Client: My target is a bacterial CdiA-CT RNase A domain-containing protein from Acidobacteriota: MRLSTTPAVLLLALGGLVACQPPGSSGASAAAPPQSERSGASSAAGPARDLSQDEAAGGHILRKHVGRTDDELLERLDHERNISGASTYTDRTTAERVVGAAIARSQDRIQHWLNRSGGHPNLVLDYDSDHPIGRTINRGESLSRPCSHALVVLKYDPPSGYYVLTSYPECR

My starting nanobody is: EVQLVESGGGLVQAGGSLRLSCAASGSPVSTDQVGWYRQAPGKQRVVVASIDSDGNTDYSNSVKGRFTISRDNAKNTVYLQMNSLKPEDTAVYYCWLLDDNANIYWGQGTQVTVSS

Computed backbone of the complex, before any changes:
Amino acid sequence: MRLSTTPAVLLLALGGLVACQPPGSSGASAAAPPQSERSGASSAAGPARDLSQDEAAGGHILRKHVGRTDDELLERLDHERNISGASTYTDRTTAERVVGAAIARSQDRIQHWLNRSGGHPNLVLDYDSDHPIGRTINRGESLSRPCSHALVVLKYDPPSGYYVLTSYPECR
Amino acid sequence: EVQLVESGGGLVQAGGSLRLSCAASGSPVSTDQVGWYRQAPGKQRVVVASIDSDGNTDYSNSVKGRFTISRDNAKNTVYLQMNSLKPEDTAVYYCWLLDDNANIYWGQGTQVTVSS
Repeated sequence: MRLSTTPAVLLLALGGLVACQPPGSSGASAAAPPQSERSGASSAAGPARDLSQDEAAGGHILRKHVGRTDDELLERLDHERNISGASTYTDRTTAERVVGAAIARSQDRIQHWLNRSGGHPNLVLDYDSDHPIGRTINRGESLSRPCSHALVVLKYDPPSGYYVLTSYPECR
Repeated sequence: EVQLVESGGGLVQAGGSLRLSCAASGSPVSTDQVGWYRQAPGKQRVVVASIDSDGNTDYSNSVKGRFTISRDNAKNTVYLQMNSLKPEDTAVYYCWLLDDNANIYWGQGTQVTVSS
């Protein structure tokens, strides 16, 4: 079962929103992009995230969740007995676009989280794509299934605010 | 394998209280971040509360002051005390756990219905 919600929201402008993400996998008949969700303003889904900086800070995406083969996912399930599934983004470009988009659409929630008093438990973000972004093998299955949903976990890290601790596709 | 089992949901009148429990197995709640999400019919899942291994808590604005998350490490169980319940708190409540390897696990949910 995959359930995710997004916490708190704070709308603040981001510097550096210059890069556009390719339209990604808008699969359904999005003849006209309903572009304008970006209308809320921003809409190009925000810049791709440079995950190498997150990995240097302590993140685990590039090593564990990018470009893995089905055999590698199965091997992970064999060695990590507590997990219920093993997942991978298709490639680094996809992972960076998806994580960047999740952050961009969650800016209000991220700012509210950053601004709270007291401690900052990790923040879990959801992202849905119109097209597959990766694959998952659930325990008990032998073949991966394509996934269009992603989880992104942010870890509080002053003074920069946060880094991406992990992210991966998740299917039901 | 990690498993999470929620209990304690039910029907309650507005202004009432419920206590949800989430029994975890396969991972210790003492080293994990654990929490509660809820999903009302036709709505996105939203965070309710979480508590990390250091005891830091986080609450959504809609529940602050009314809900309290806690854990009992000896029972490997997480609780959500819900006071002053309102009809808008009606939802399926899901326990979740983020382990120290950054894997996320979800329970199957327990229904809370608050009648006006």

Where do they meet?

Consultant: All structures and binding effects here are computed, not measured. Numbering runs sequentially along each chain, without an antibody scheme. CDR1 and CDR2 meet the target loop around Pro121 and Asn122. CDR3 lies across the target strands bearing Val124, Leu165 and Tyr168, and reaches the loop at Asn82 and Ile83.

Client: With that as the parent sequence, what about Ser50 to Gly, Asp58 to Asn and Tyr59 to His in CDR2?

Consultant: This mutant is predicted to bind far worse. Asp58 forms a salt bridge with target Arg116, which neutral Asn cannot keep, while Ser50 and Tyr59 make little or no contact. No reliable pose emerges, so the cause stays open.

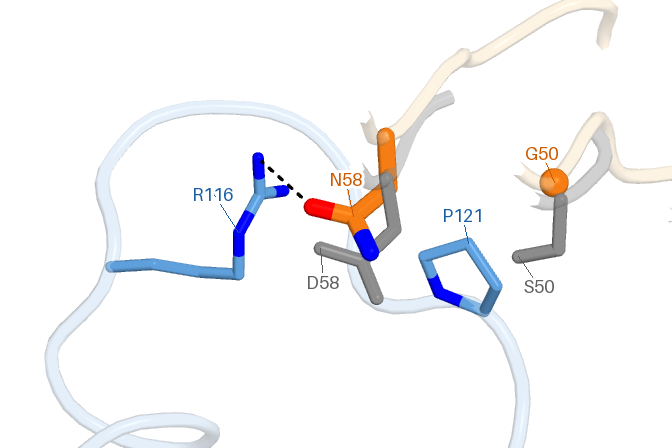
Asp58 to Asn and Ser50 to Gly near target Arg116 and Pro121, with old side chains gray, new ones orange and target residues blue. Dashes in these pictures mark polar contacts in a single prediction; a bond that most other predictions lack is treated as absent in the text.

Client: Gly26 to Ser in CDR1, with Asp52 to Trp and Asp58 to Gln in CDR2?

Consultant: Together they are predicted to be very harmful. Trp52 still rests on target Pro121, but Gln58 gives up the salt bridge. The binder shifts, and its Gln33 stops packing against target Pro121 and Asn122.

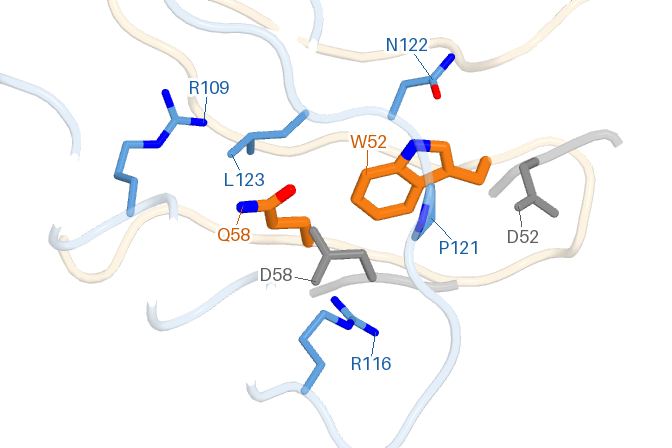
Asp52 to Trp and Asp58 to Gln near target Arg109, Arg116 and Pro121.

Client: Gln33 to Ser in CDR1, with Asn103 to Arg and Tyr105 to Leu in CDR3?

Consultant: Predicted binding is much worse. In the parent sequence, Gln33 hydrogen-bonds to target Asn122, Asn103 to target Arg76, and Tyr105 covers target Asn82 and Ile83. Arg103 might repel Arg76, but the mutant cannot be placed reliably enough to tell.

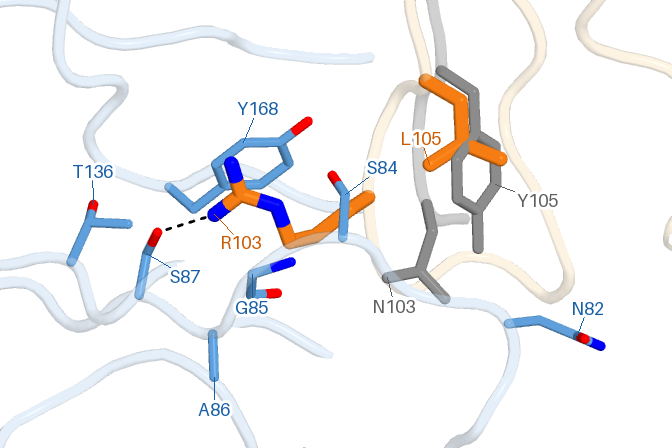
Asn103 to Arg and Tyr105 to Leu near target Asn82, Ser84 and Tyr168.

Client: What about Asp52 to Arg, plus Leu98 to Glu and Asn103 to Lys in CDR3?

Consultant: That is predicted to bind far worse. In a different pose, Glu98 pairs with target Lys155, but Arg52 leaves target Pro121. Lys103 loses the bond to target Arg76 and sits near target Lys64, where like charges may repel.

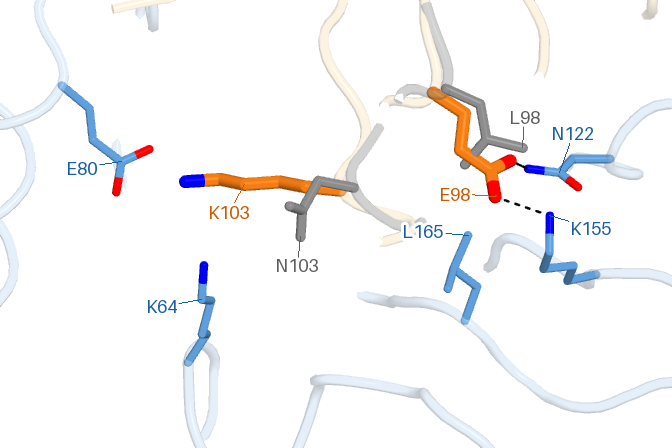
Asn103 to Lys and Leu98 to Glu near target Lys64 and Lys155, with the old binder laid onto the new pose.

Client: Ser50 to Lys, Thr57 to Asn and Asp58 to Asn, all in CDR2?

Consultant: The set is predicted to be strongly harmful. Ser50 and Thr57 only graze target Pro121. Adding a positive charge and removing a negative one may be unwelcome near target Arg116, though no dependable pose supports this.

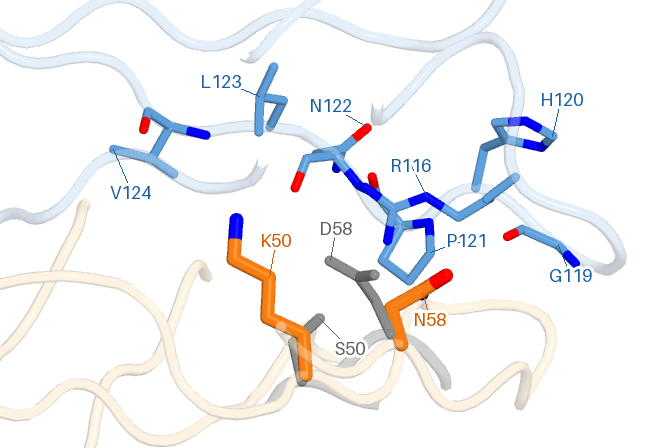
Asp58 to Asn and Ser50 to Lys, laid onto the parent pose near target Arg116 and Pro121.

Client: Thr57 to Val, with Ala102 to Tyr, Ile104 to Tyr and Tyr105 to Ser in CDR3?

Consultant: This mutant is predicted to bind much worse. Ala102 lies against target Leu165 and Thr166, where Tyr may not fit, and Ser105 lacks the ring that covers target Ile83. The new contacts are too uncertain to assign blame.

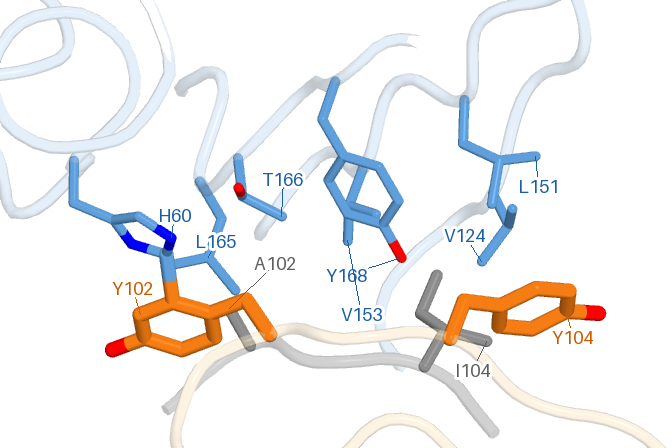
Ile104 to Tyr and Ala102 to Tyr near target Leu165, Thr166 and Tyr168.

Client: Ser50 to Gly and Asn56 to Leu in CDR2, with Ile104 to Leu?

Consultant: They are predicted to be very harmful. Asn56 rests on target Gly119 and Pro121, and Ile104 bonds to target Tyr168 through its backbone, as Leu could too. With no trustworthy pose, the contacts do not explain the loss.

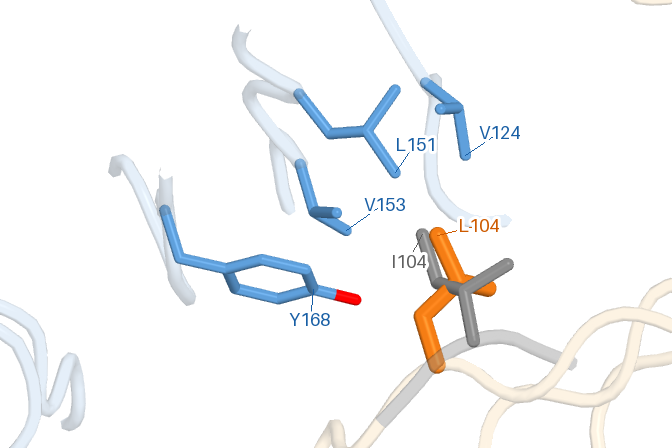
Ile104 to Leu near target Val124, Leu151, Val153 and Tyr168.

Client: Pro28 to Thr in CDR1, with Asn56 to Asp and Asn103 to Asp?

Consultant: It is predicted to bind worse. Asp103 gains a salt bridge with target Arg76 but also approaches target Glu80, whose negative charge may offset the gain. The pose shifts, Asp56 loses target Pro121, and position 28 stays off the interface.

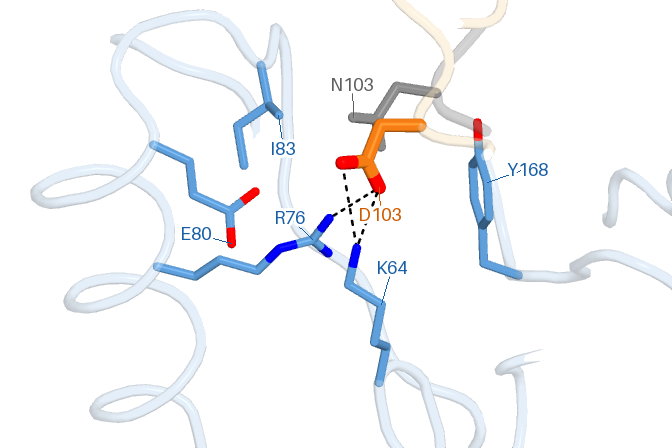
Asn103 to Asp near target Arg76, Glu80 and Ile83.

Client: Ser50 to Tyr, Asp52 to Ser and Asn103 to Tyr?

Consultant: These are predicted to be harmless, leaving binding about the same. Tyr50 and Ser52 both touch target Pro121. Tyr103 trades the bond to target Arg76 for bonds to the backbone of target Ser84 and Gly85, while binder Gln33 loses one to target Asn122. Gains and losses may cancel, and the parent sequence stays.

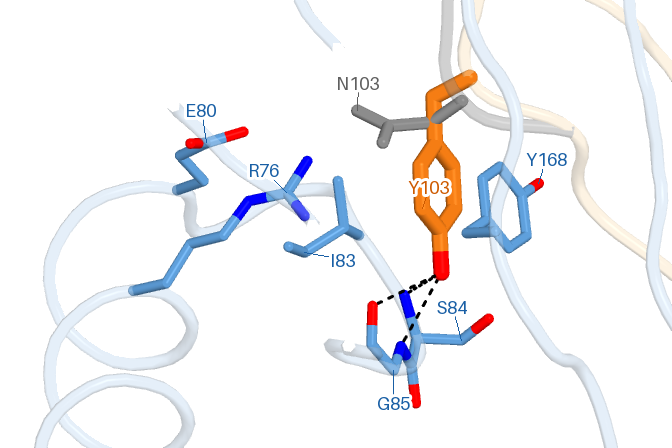
Asn103 to Tyr near target Arg76, Ile83, Ser84 and Gly85.

Client: What about Ile104 to Val alone?

Consultant: This substitution is predicted to be helpful, and it enters the parent sequence. Val104 keeps the backbone bond to target Tyr168 and, as the pose shifts, meets target Leu151. Both side chains are hydrophobic, so the gain probably reflects fit.

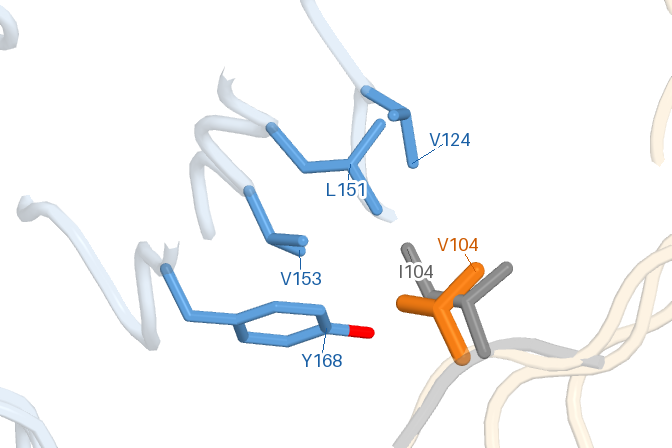
Ile104 to Val near target Leu151 and Tyr168.

Client: From there, Asp52 to Asn, Asn56 to Asp and Val104 to Phe?

Consultant: The mutant is predicted to bind better and becomes the parent sequence. All three positions keep their partners. Elsewhere, binder Leu98 gains target Val153 and binder Trp106 gains target Glu170 and Arg172, while binder Tyr37 loses target Val124. Binder Arg45 also escapes the like charge of Arg172. The benefit may be indirect, and no single substitution can claim it.

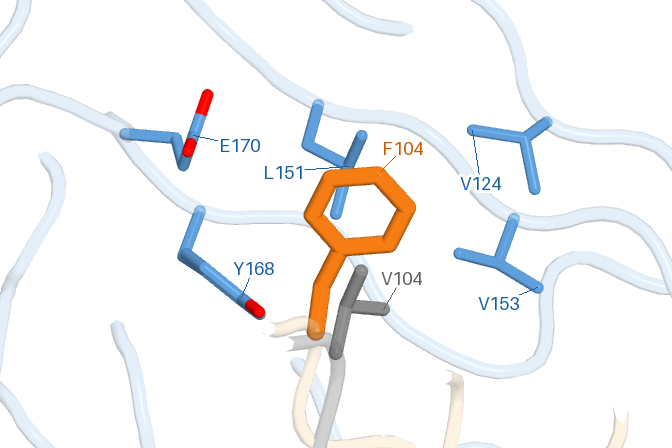
Val104 to Phe near target Leu151, Val153 and Tyr168.

Client: Thr31 to Ile in CDR1, with Asp58 to Leu, Leu98 to Phe and Ala102 to Gly?

Consultant: Together they are predicted to be helpful, and all join the parent sequence. Leu58 exchanges the salt bridge for packing against target Trp113, Arg116 and Pro121. Phe98 leaves target Asn122 for Leu165 and Thr166, which binder Gly102 largely vacates. Ile31 makes no lasting contact. Better burial of nonpolar surface is a plausible reason, though the effects cannot be separated.

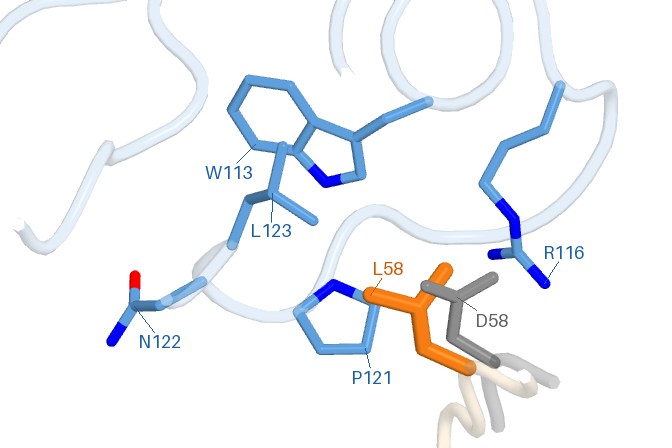
Asp58 to Leu near target Trp113, Arg116 and Pro121.

Client: Pro28 to Arg, Leu58 to Tyr and Asn103 to Tyr?

Consultant: That combination is predicted to bind worse. Arg28 finds no partner, Tyr58 loses target Trp113, and Tyr103 bonds to target Lys64 and Glu80 instead of Arg76. As the binder shifts, its Asp32 and Gln33 lose contacts with the target's Pro121 loop, perhaps outweighing new bonds from framework Gln44.

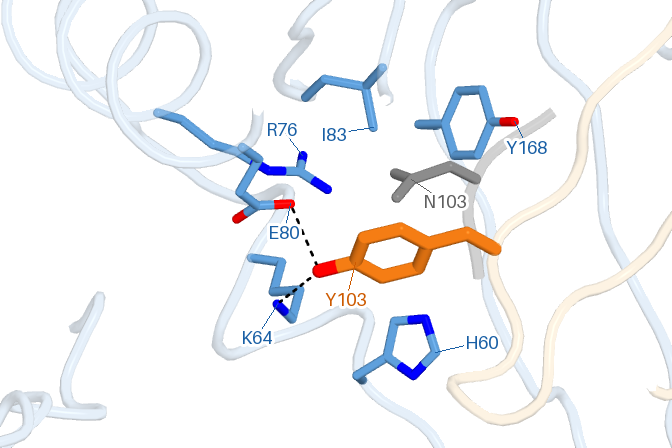
Asn103 to Tyr near target Lys64, Arg76 and Glu80.

Client: What about Phe104 to Ile alone?

Consultant: It is predicted to be very harmful. In the parent sequence, Phe104 spans target Val124, Leu151, Val153 and Tyr168, and with Ile no reliable pose remains. Ile does allow a pose in the starting nanobody, so this remodelled interface seems to depend on the ring's reach.

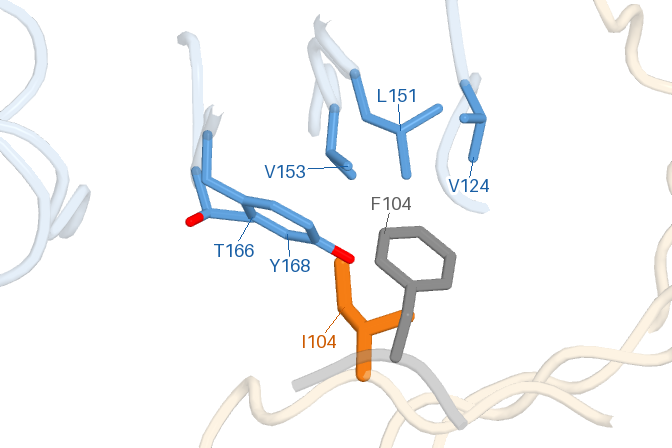
Phe104 to Ile near target Val124, Leu151, Val153 and Tyr168.

Client: Gly102 to Lys, Asn103 to Ala, Phe104 to Trp and Tyr105 to Phe?

Consultant: This mutant is predicted to bind far worse. Ala103 cannot keep the side-chain bond to target Arg76, and Lys102 and Trp104 may crowd the target strands. Without a dependable pose, that remains inference.

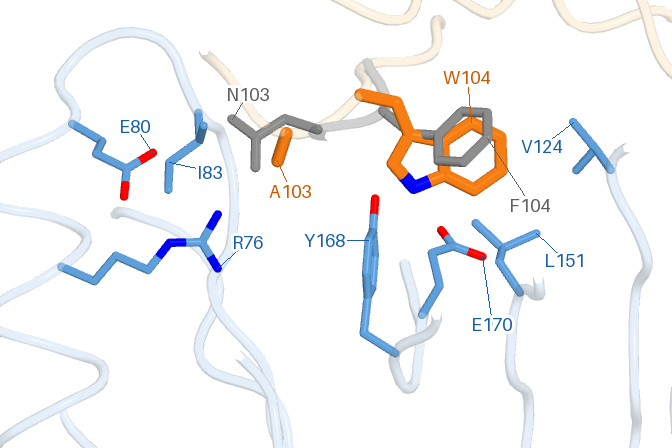
Phe104 to Trp and Asn103 to Ala, laid onto the parent pose near target Arg76, Leu151 and Tyr168.

Client: Which design comes out best?

Consultant: The one carrying Ile31, Asn52, Asp56, Leu58, Phe98, Gly102 and Phe104. It is predicted to bind far better than the start, with a confidently modelled interface: EVQLVESGGGLVQAGGSLRLSCAASGSPVSIDQVGWYRQAPGKQRVVVASINSDGDTLYSNSVKGRFTISRDNAKNTVYLQMNSLKPEDTAVYYCWLFDDNGNFYWGQGTQVTVSS

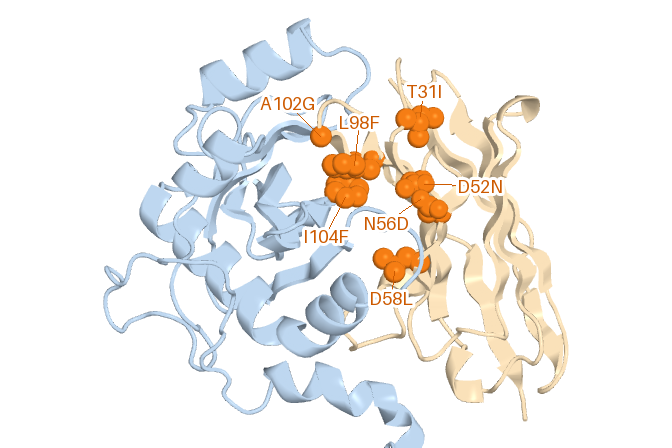
The final complex, with the target pale blue, the binder pale orange and side chains that differ from the start as orange spheres.

Client: So what does this target want from a binder?

Consultant: The predictions favor hydrophobic cover on the target strands. Binder Phe104 has the clearest support, lying on target Val124, Leu151 and Val153 with a backbone bond to Tyr168. Supported only as a group are binder Phe98 with a tiny residue at 102, and Leu58 against target Trp113 and Arg116. Around these, the favored designs keep the binder's amides, Gln33 for target Asn122 and Asn103 for target Arg76, and its aromatic Tyr105 over target Asn82 and Ile83.

The predictions argue against returning Phe104 to Ile. More tentatively, since these substitutions come in combinations, they disfavor either charge at binder position 103, bulk at 102, Asn, Gln or Tyr at 58, and Leu, Tyr or Trp at 104.